# Substitutions in a minibinder against a bacterial DUF1801 protein

Our target was a bacterial protein containing a DUF1801 domain, a domain of unknown function.

Target sequence: MASSRATTVEEYLAELPSDRRAAIETVRRVILDNLPSGFEEGMQYGMPTYYVPLSVHPDTYNGQPLMVAALASQKGYMAVYLMTIYARPELRSWFETAYRATGKRFDAGKSCVRFRTLDDLPLELVGEAIAKVDLETFVAVFEESRKAVRAKPAAEGKKAASTGKATAAAAKKAPSTAKKAASKAKA

Starting minibinder, 86 residues: MEELSKEEIEQIVEVIEEAIEEKPEQDEAFDVLIVLDFLGISIIDVVENSENPDEIRQMLKDFASEDEIELFLSILARLRRRRRRR

In silico complex, binder last:
Amino acid sequence: MASSRATTVEEYLAELPSDRRAAIETVRRVILDNLPSGFEEGMQYGMPTYYVPLSVHPDTYNGQPLMVAALASQKGYMAVYLMTIYARPELRSWFETAYRATGKRFDAGKSCVRFRTLDDLPLELVGEAIAKVDLETFVAVFEESRKAVRAKPAAEGKKAASTGKATAAAAKKAPSTAKKAASKAKA
Amino acid sequence: MEELSKEEIEQIVEVIEEAIEEKPEQDEAFDVLIVLDFLGISIIDVVENSENPDEIRQMLKDFASEDEIELFLSILARLRRRRRRR
Repeated sequence: MASSRATTVEEYLAELPSDRRAAIETVRRVILDNLPSGFEEGMQYGMPTYYVPLSVHPDTYNGQPLMVAALASQKGYMAVYLMTIYARPELRSWFETAYRATGKRFDAGKSCVRFRTLDDLPLELVGEAIAKVDLETFVAVFEESRKAVRAKPAAEGKKAASTGKATAAAAKKAPSTAKKAASKAKA
Repeated sequence: MEELSKEEIEQIVEVIEEAIEEKPEQDEAFDVLIVLDFLGISIIDVVENSENPDEIRQMLKDFASEDEIELFLSILARLRRRRRRR
């Protein structure tokens, strides 16, 4: 378990056993090569994370940058957290179908895929999954999920979590091109 | 939802670390923490506003496994003990 006090990803990697370090470095490179514009890398919860900077989206529930992905070396496995993929049923279905088609061992939690060696992890698919998440869409998905949970945590959590309306609203309301120019001009 | 201070985040991480040290198979607690973070659910708000574990189970059932939920509930119990002592 890497509940590390490291403050940089490099420090985190240096603390890992050599086999875990090599595997996590490989996945890190895949993520960085495919990470859409605007996301940054850092450390949250004692693990490498990929996130929306607070300068872009400061309204988070915990004062920490909104995380879109993460890497962890746990005691019995390594994990890649893919937040938008697992929050959206159509993307989760696509990812799981593609993963299983590789013939590799598929071991998933609700927000992550677990692997014990790189042989279990389809690196090209992970890169593809990372590339599907643009910053504006991810923020919109987060805001819709947050809104749905607050409205009716017991009853609505069951169906709002299917995210059909939140996903559609996020996609249609994603501030497409206007945000690139206008928001920079004036806050 | 209330913004968590850095101190509160550190307390949550420490409680998770203590749980894992006692029972290493409980490292799935980070999965739950990360899901809550994505959903914008404050763990502090859950602790303060829900006295019914069944309500928490219903809230999380579409987002986490039963084992992850039960681990999360054990972590909440530790957080409640810490908060009562303060």

The site combined helices, strands and loops, with aromatic residues such as the target's Tyr45, Tyr86 and Phe142 and basic ones such as Lys110 and Arg114.

Every structure and verdict on binding here came from computation, not experiment. We compared each design with the reference, the best design up to that point, beginning with a starting binder that had no reliable modelled pose.

## E14D and E17N

With E14D and E17N in its first helix, the binder was predicted to form its complex more readily. A credible pose appeared, although Asp14 only grazed the target's Ser3, and Asn17 its Ala2 and Ser3. Such faint contacts hardly explained the gain. This design became the reference.

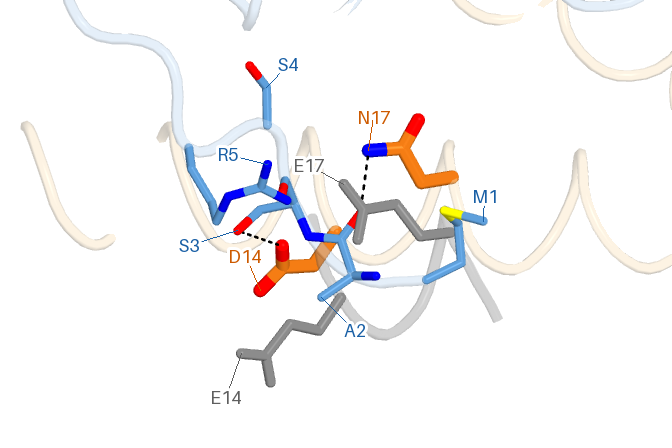
E14D and E17N near target Ala2, Ser3 and Arg5, with old side chains gray, new ones orange and target residues blue. Only one of the repeated predictions is pictured each time, with dashes for its possible hydrogen bonds; the text goes by what most predictions agree on, which may be fewer bonds.

## D27P and N49K

My read of the prediction for D27P with N49K was a probable loss in affinity. Loop residue Asp27 had hydrogen-bonded to and rested against target Tyr77, while Asn49, in the third helix, had no lasting contact. The pose became uncertain, neither substitution could be blamed alone, and we kept the reference.

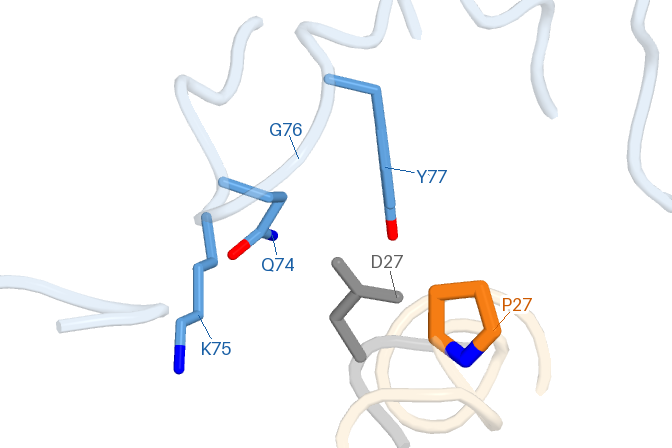
D27P beside target Gln74, Lys75 and Tyr77.

## L33V and S42N

Bearing L33V and S42N, the binder was expected to bind less strongly. Leu33, in the second helix, had leaned on target Tyr45, and loop residue Ser42 on target Tyr61. Valine is shorter and less suited to helices, which may have mattered, but no dependable pose remained to inspect. We dropped both.

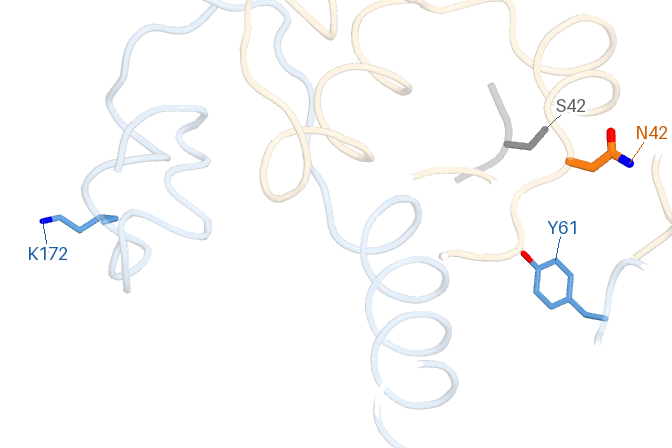
S42N near target Tyr61 and Lys172.

## I41F and S42M

We evaluated I41F with S42M, which badly hurt predicted binding. These loop positions had touched the target's Val149 and Tyr61, respectively. Two larger side chains may have crowded the loop, though the model settled on no clear pose. Neither was kept.

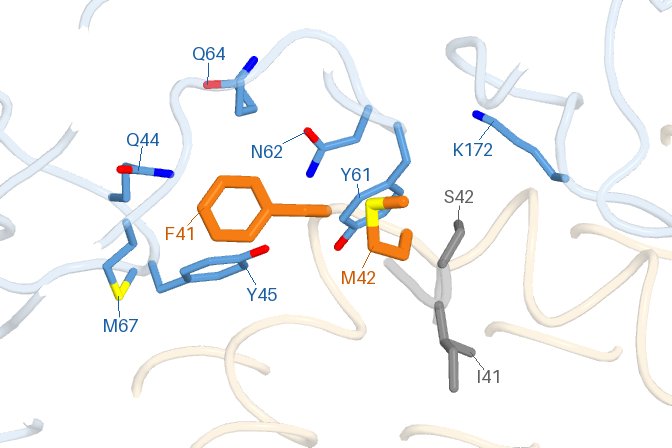
I41F and S42M laid onto the earlier design's pose, near target Tyr45, Tyr61 and Asn62.

## E21D, V35I, D37K and E68A

The variant with E21D, V35I, D37K and E68A underperformed the reference in predicted binding. Binder Glu21 and Glu68 had brushed target Lys75 and Lys110, and Val35 had met target Tyr86. Binder Asp37 had hydrogen-bonded to target Tyr45 and touched Tyr61. Reversing its charge was a plausible cause, but the pose was unreliable and the substitutions inseparable. We discarded them.

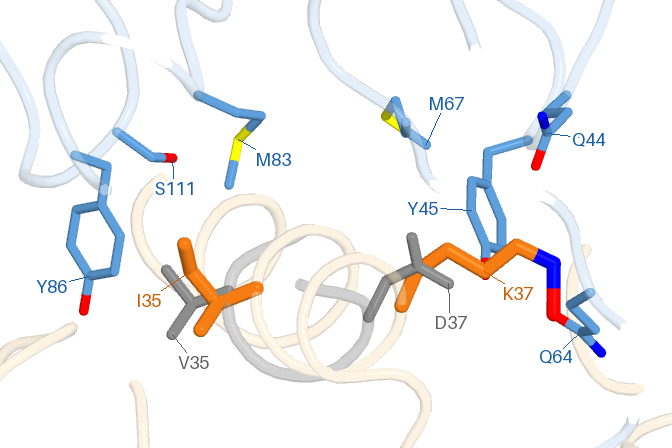
D37K and V35I near target Tyr45, Met83 and Tyr86.

## D14A, N17H and D27N

Given D14A, N17H and D27N, the modelled complex formed about as readily as before. Ala14 lost a faint touch on target Ser3, while His17 hydrogen-bonded to that serine. Asn27 preserved the bond to target Tyr77, suggesting that it needed no negative charge. The pose moved, binder Ile9 left target Gln64, and the reference stood.

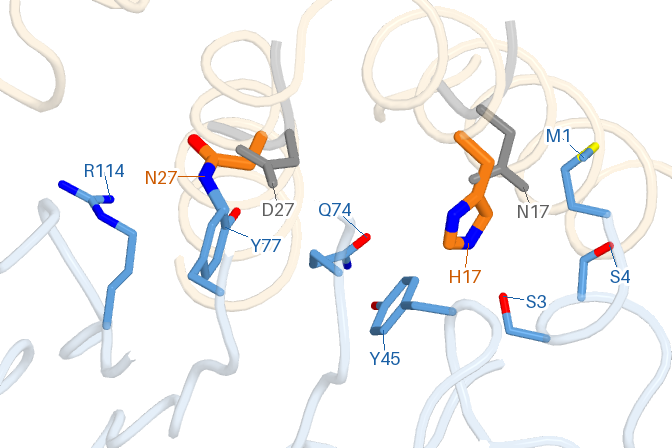
D27N and N17H with target Ser3, Gln74 and Tyr77.

## E21D and S42N

For E21D with S42N, I read the prediction as probably no real difference. In an altered pose, Asp21 turned a passing contact with target Lys75 into a salt bridge, and Asn42 still met target Tyr61. Exposed salt bridges often add little, since water competes for both partners. We took neither forward.

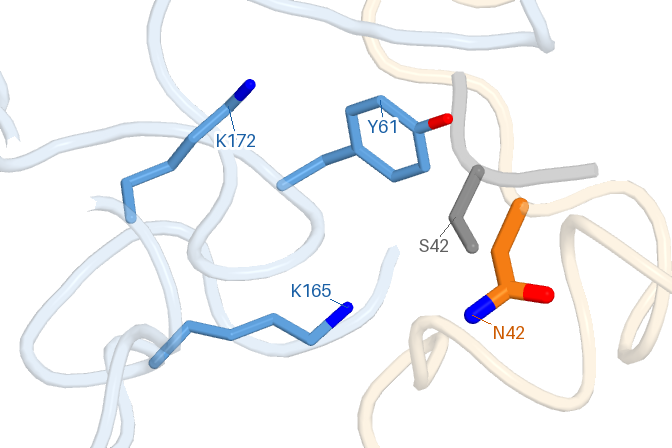
S42N with target Tyr61, Lys165 and Lys172.

## D27P and F30M

Carrying D27P and F30M, the binder had essentially unchanged predicted strength. Pro27 still lay against target Tyr77, now hydrogen-bonding through its backbone. In the second helix, Met30 kept target Met47 and traded Gln74 for Tyr81. As the pose adjusted, binder Ile34 gained target Met47 but Ile41 lost target Val149, perhaps an even exchange. The reference stayed.

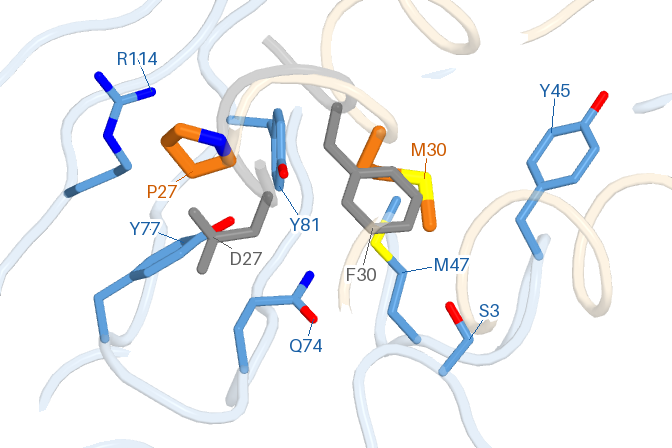
F30M and D27P among target Met47, Gln74, Tyr77 and Tyr81.

## E21D and F38M

We assessed E21D with F38M, which weakened computed binding and left no trustworthy pose. Binder Phe38, in the second helix, had sat among the target's Met83, Tyr86, Ala87, Phe138 and Phe142. Since E21D had been tolerated alongside S42N, I suspected F38M: flexible methionine may fill this aromatic pocket less well than a ring. We kept neither.

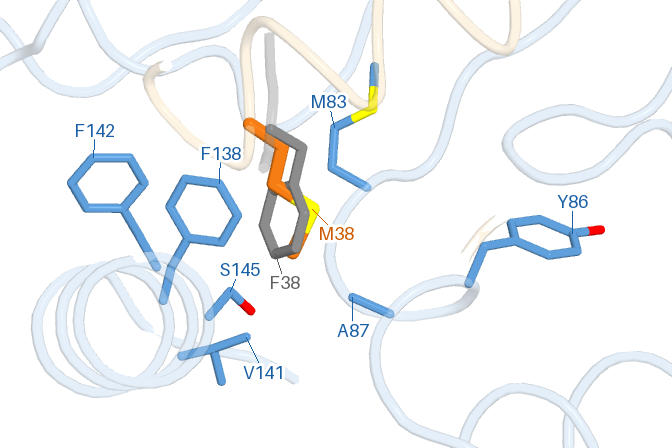
F38M among target Met83, Tyr86, Phe138 and Phe142.

## P24F and F63Y

The P24F and F63Y variant fell far below the reference in predicted binding. Both sat in loops: Pro24 had no stable contact, and Phe63 only skimmed target Tyr86, Lys110 and Lys152. Those contacts did not explain the loss of a reliable pose, though removing proline may have loosened its loop. We set both aside.

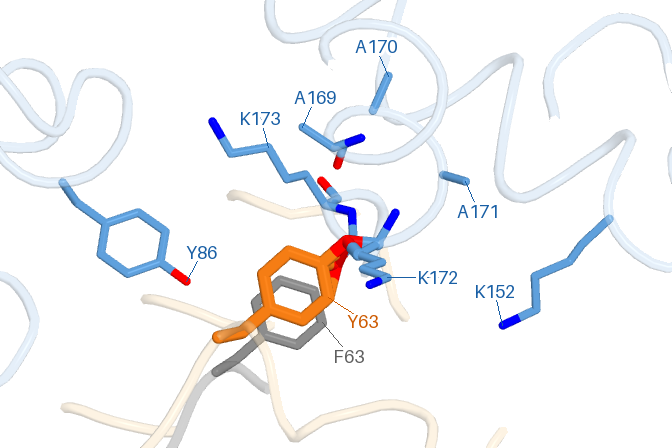
F63Y near target Tyr86 and Lys152.

## E3P, L4Y, F63Y and A64F

With the loop substitutions E3P, L4Y, F63Y and A64F, the complex was predicted to form far more readily. Positions 3 and 4 had lacked steady contacts. Now Pro3 grazed target Asn62 and Gly63, while Tyr4 lay against target Tyr45 and Asn62, bonding to the latter backbone to backbone.

Binder Tyr63 reached target Val149 and made a backbone hydrogen bond with Lys110, against which Phe64 now rested. Binder Asp31 also gained hydrogen bonds to target Ser111. The added aromatic surface may have helped, but no substitution earned individual credit. All four entered the new reference.

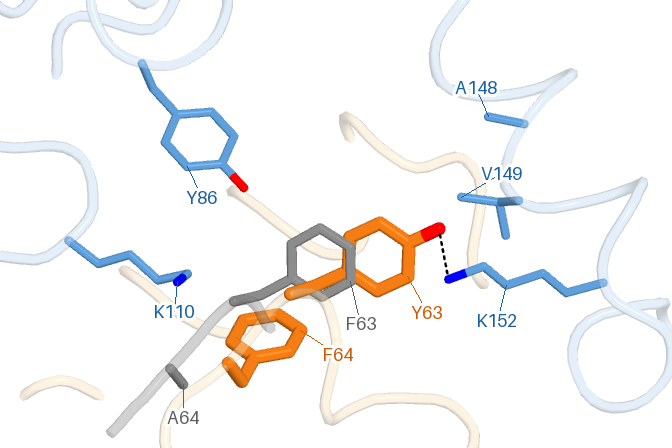
F63Y and A64F near target Lys110, Val149 and Lys152.

## E2M, F30M and D62N

I read E2M, F30M and D62N as probably making no real difference to predicted affinity. Met2 lost glancing contacts with target Tyr61 and Asn62. Met30 held target Met47 but lost Ala2 and Tyr81, and Asn62 of the binder gave up a salt bridge to target Lys152. Gains in the shifted pose, including binder Ile34 on target Tyr45, may have compensated. We retained the reference.

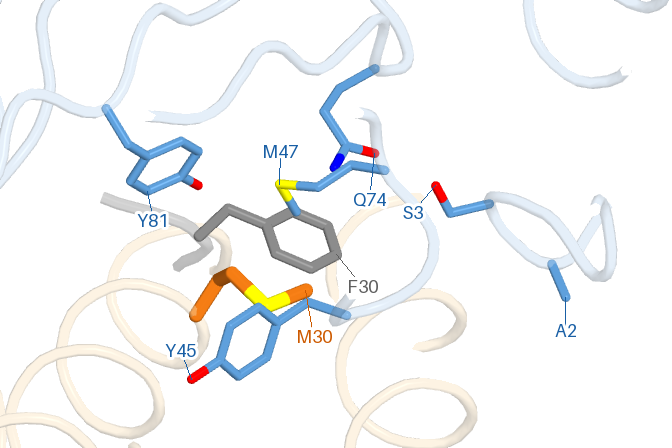
F30M near target Ala2, Met47 and Tyr81.

## D27Q, D31L, I34L and E48I

Bearing D27Q, D31L, I34L and E48I, the binder was predicted to bind far less strongly, with no convincing pose. Asp27 had bonded to target Tyr77, Ile34 had nestled against target Met67, Tyr81 and Met83, and Glu48 had no regular partner. Binder Asp31, in the second helix, had hydrogen-bonded to target Ser111, which leucine's side chain cannot do. That was a likely but unisolated cause, and we dropped all four.

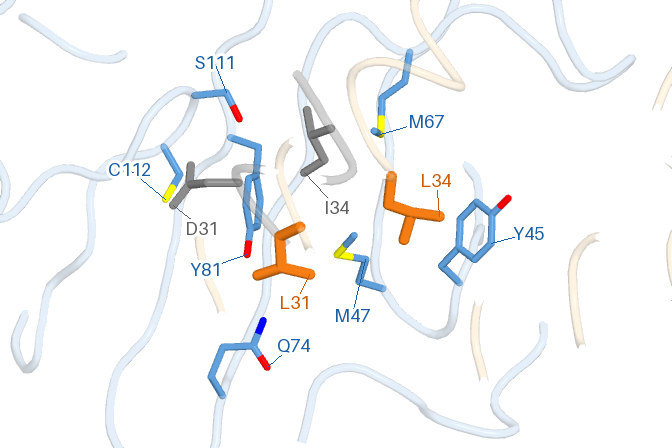
D31L and I34L near target Met67, Tyr81 and Ser111.

## I9V, I20M, E48M and F64W

We examined I9V, I20M, E48M and F64W, which together hurt modelled binding. In the first helix, the shorter Val9 lost target Tyr45 and Gln64, while Met20 settled onto target Gln74. Met48 stayed disengaged, and Trp64 exchanged target Lys110 for Ala171. The rearrangement also cost binder Asp31 its bond to the target Ser111 backbone, perhaps trading central contacts for peripheral ones. None was kept.

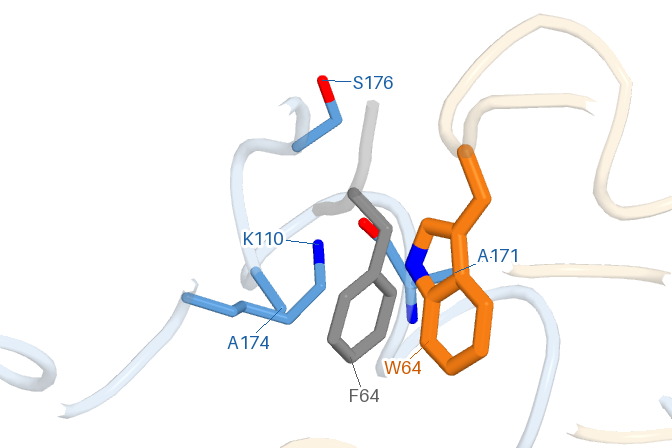
F64W with target Lys110, Ala171 and Ala174.

## Q26G, E28N and V35I

The variant with Q26G, E28N and V35I outperformed the reference in predicted binding. Gly26, like the glutamine, made no steady contact, but may have freed the loop. Asn28 replaced a salt bridge to target Arg114 with a hydrogen bond. The larger Ile35 kept target Tyr86 and Lys110 and added Ser111. In the shifted pose, binder Asp31 bonded to the target's Cys112 backbone. This became the reference, with credit shared.

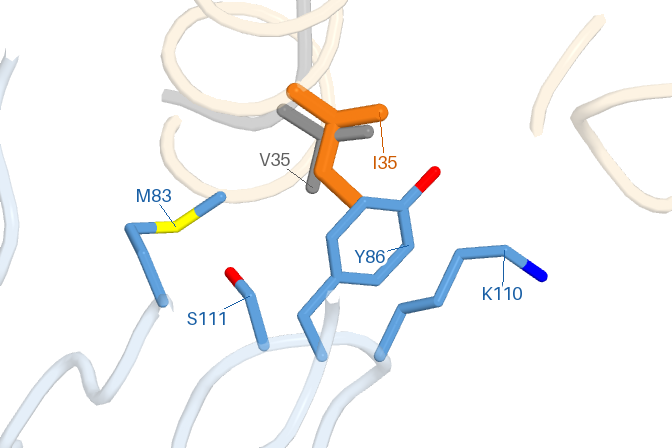
V35I beside target Tyr86, Lys110 and Ser111.

## M1P and L39Y

With M1P and L39Y, the complex was expected to form less readily. Pro1 kept target Tyr61 and added Ala170. Tyr39, in the second helix, kept target Val149, added Ser145 and hydrogen-bonded to Tyr86. But the binder moved, breaking Asp31's bond to target Cys112 and Phe64's contact with target Lys110. Local gains may have disturbed the wider fit, and we kept the reference.

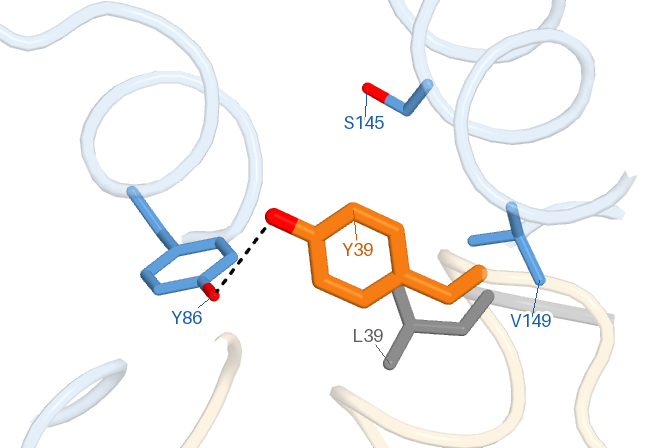
L39Y with target Tyr86, Ser145 and Val149.

## I34V and I35R

My read on I34V with I35R was a probable large loss in predicted affinity. The smaller Val34 held target Met67 and Met83 but lost Tyr81. Arg35 kept isoleucine's partners, yet brought positive charge close to target Lys110. Binder Asp31 again lost its bond to target Cys112. Poorer packing and repulsion could both have contributed, and we rejected the pair.

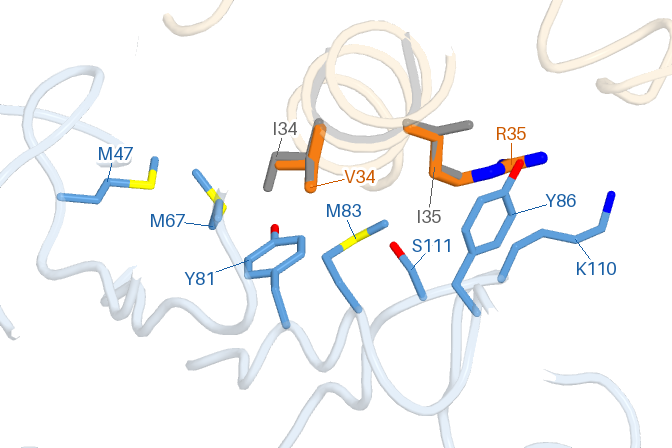
I35R and I34V near target Tyr81, Met83 and Lys110.

## D27P and F30M on a later reference

Bearing D27P and F30M, the binder was now predicted to bind more strongly. Pro27 gave up target Tyr77, while Met30 kept target Met47 and Tyr81 and added Tyr45. In the new pose, the backbones of binder Pro24 and Gly26 hydrogen-bonded to target Arg114, and Asn28 bonded to target Gln74. Since this pair had earlier been neutral, its benefit seemed to depend on the intervening substitutions, perhaps neighbouring Gly26 and Asn28. We kept both.

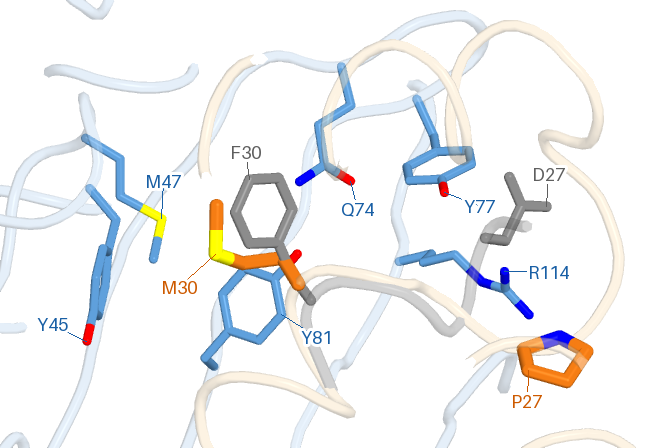
F30M and D27P with target Tyr45, Met47, Tyr81 and Arg114.

## What the predictions favored

That last design was the best overall, with a confidently modelled interface and far better predicted binding than the start. It carried E3P, L4Y, E14D, E17N, Q26G, D27P, E28N, F30M, V35I, F63Y and A64F.

Final sequence: MEPYSKEEIEQIVDVINEAIEEKPEGPNAMDVLIILDFLGISIIDVVENSENPDEIRQMLKDYFSEDEIELFLSILARLRRRRRRR

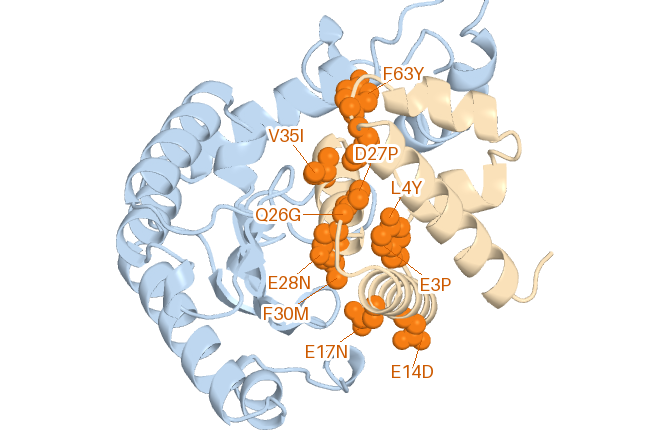
The final complex, with the target pale blue, the binder pale orange and side chains that differ from the start as orange spheres.

The predictions favored a largely hydrophobic second helix at the heart of the interface. The binder's Phe38 filled the pocket around target Met83, Tyr86, Phe138 and Phe142. Met30, Leu33 and Ile34 covered the patch formed by target Tyr45, Met47, Met67 and Tyr81. Ile35 offered an uncharged side chain to target Tyr86 and Lys110, while Leu39, Ile41 and Tyr63 gathered on target Val149.

Around that core, the models favored well-placed polar groups. Binder Asp31 bonded to target Lys110 and Ser111, Asp37 to target Tyr45 and Asn62, and Asn28 to target Gln74, Tyr77 and Tyr81. The binder's backbone engaged target Arg114 at positions 24 and 26, and target Asn62 at Tyr4. Binder Glu68 paired with target Lys110.

The predictions argued against positive charge at binder positions 35 and 37, a hydrophobic residue at 31, a smaller one at 34, loss of the ring at 38, and extra bulk at 39 or 41. Each warning came from combined substitutions, so each remained an inference, and the same substitution could fare differently in different company.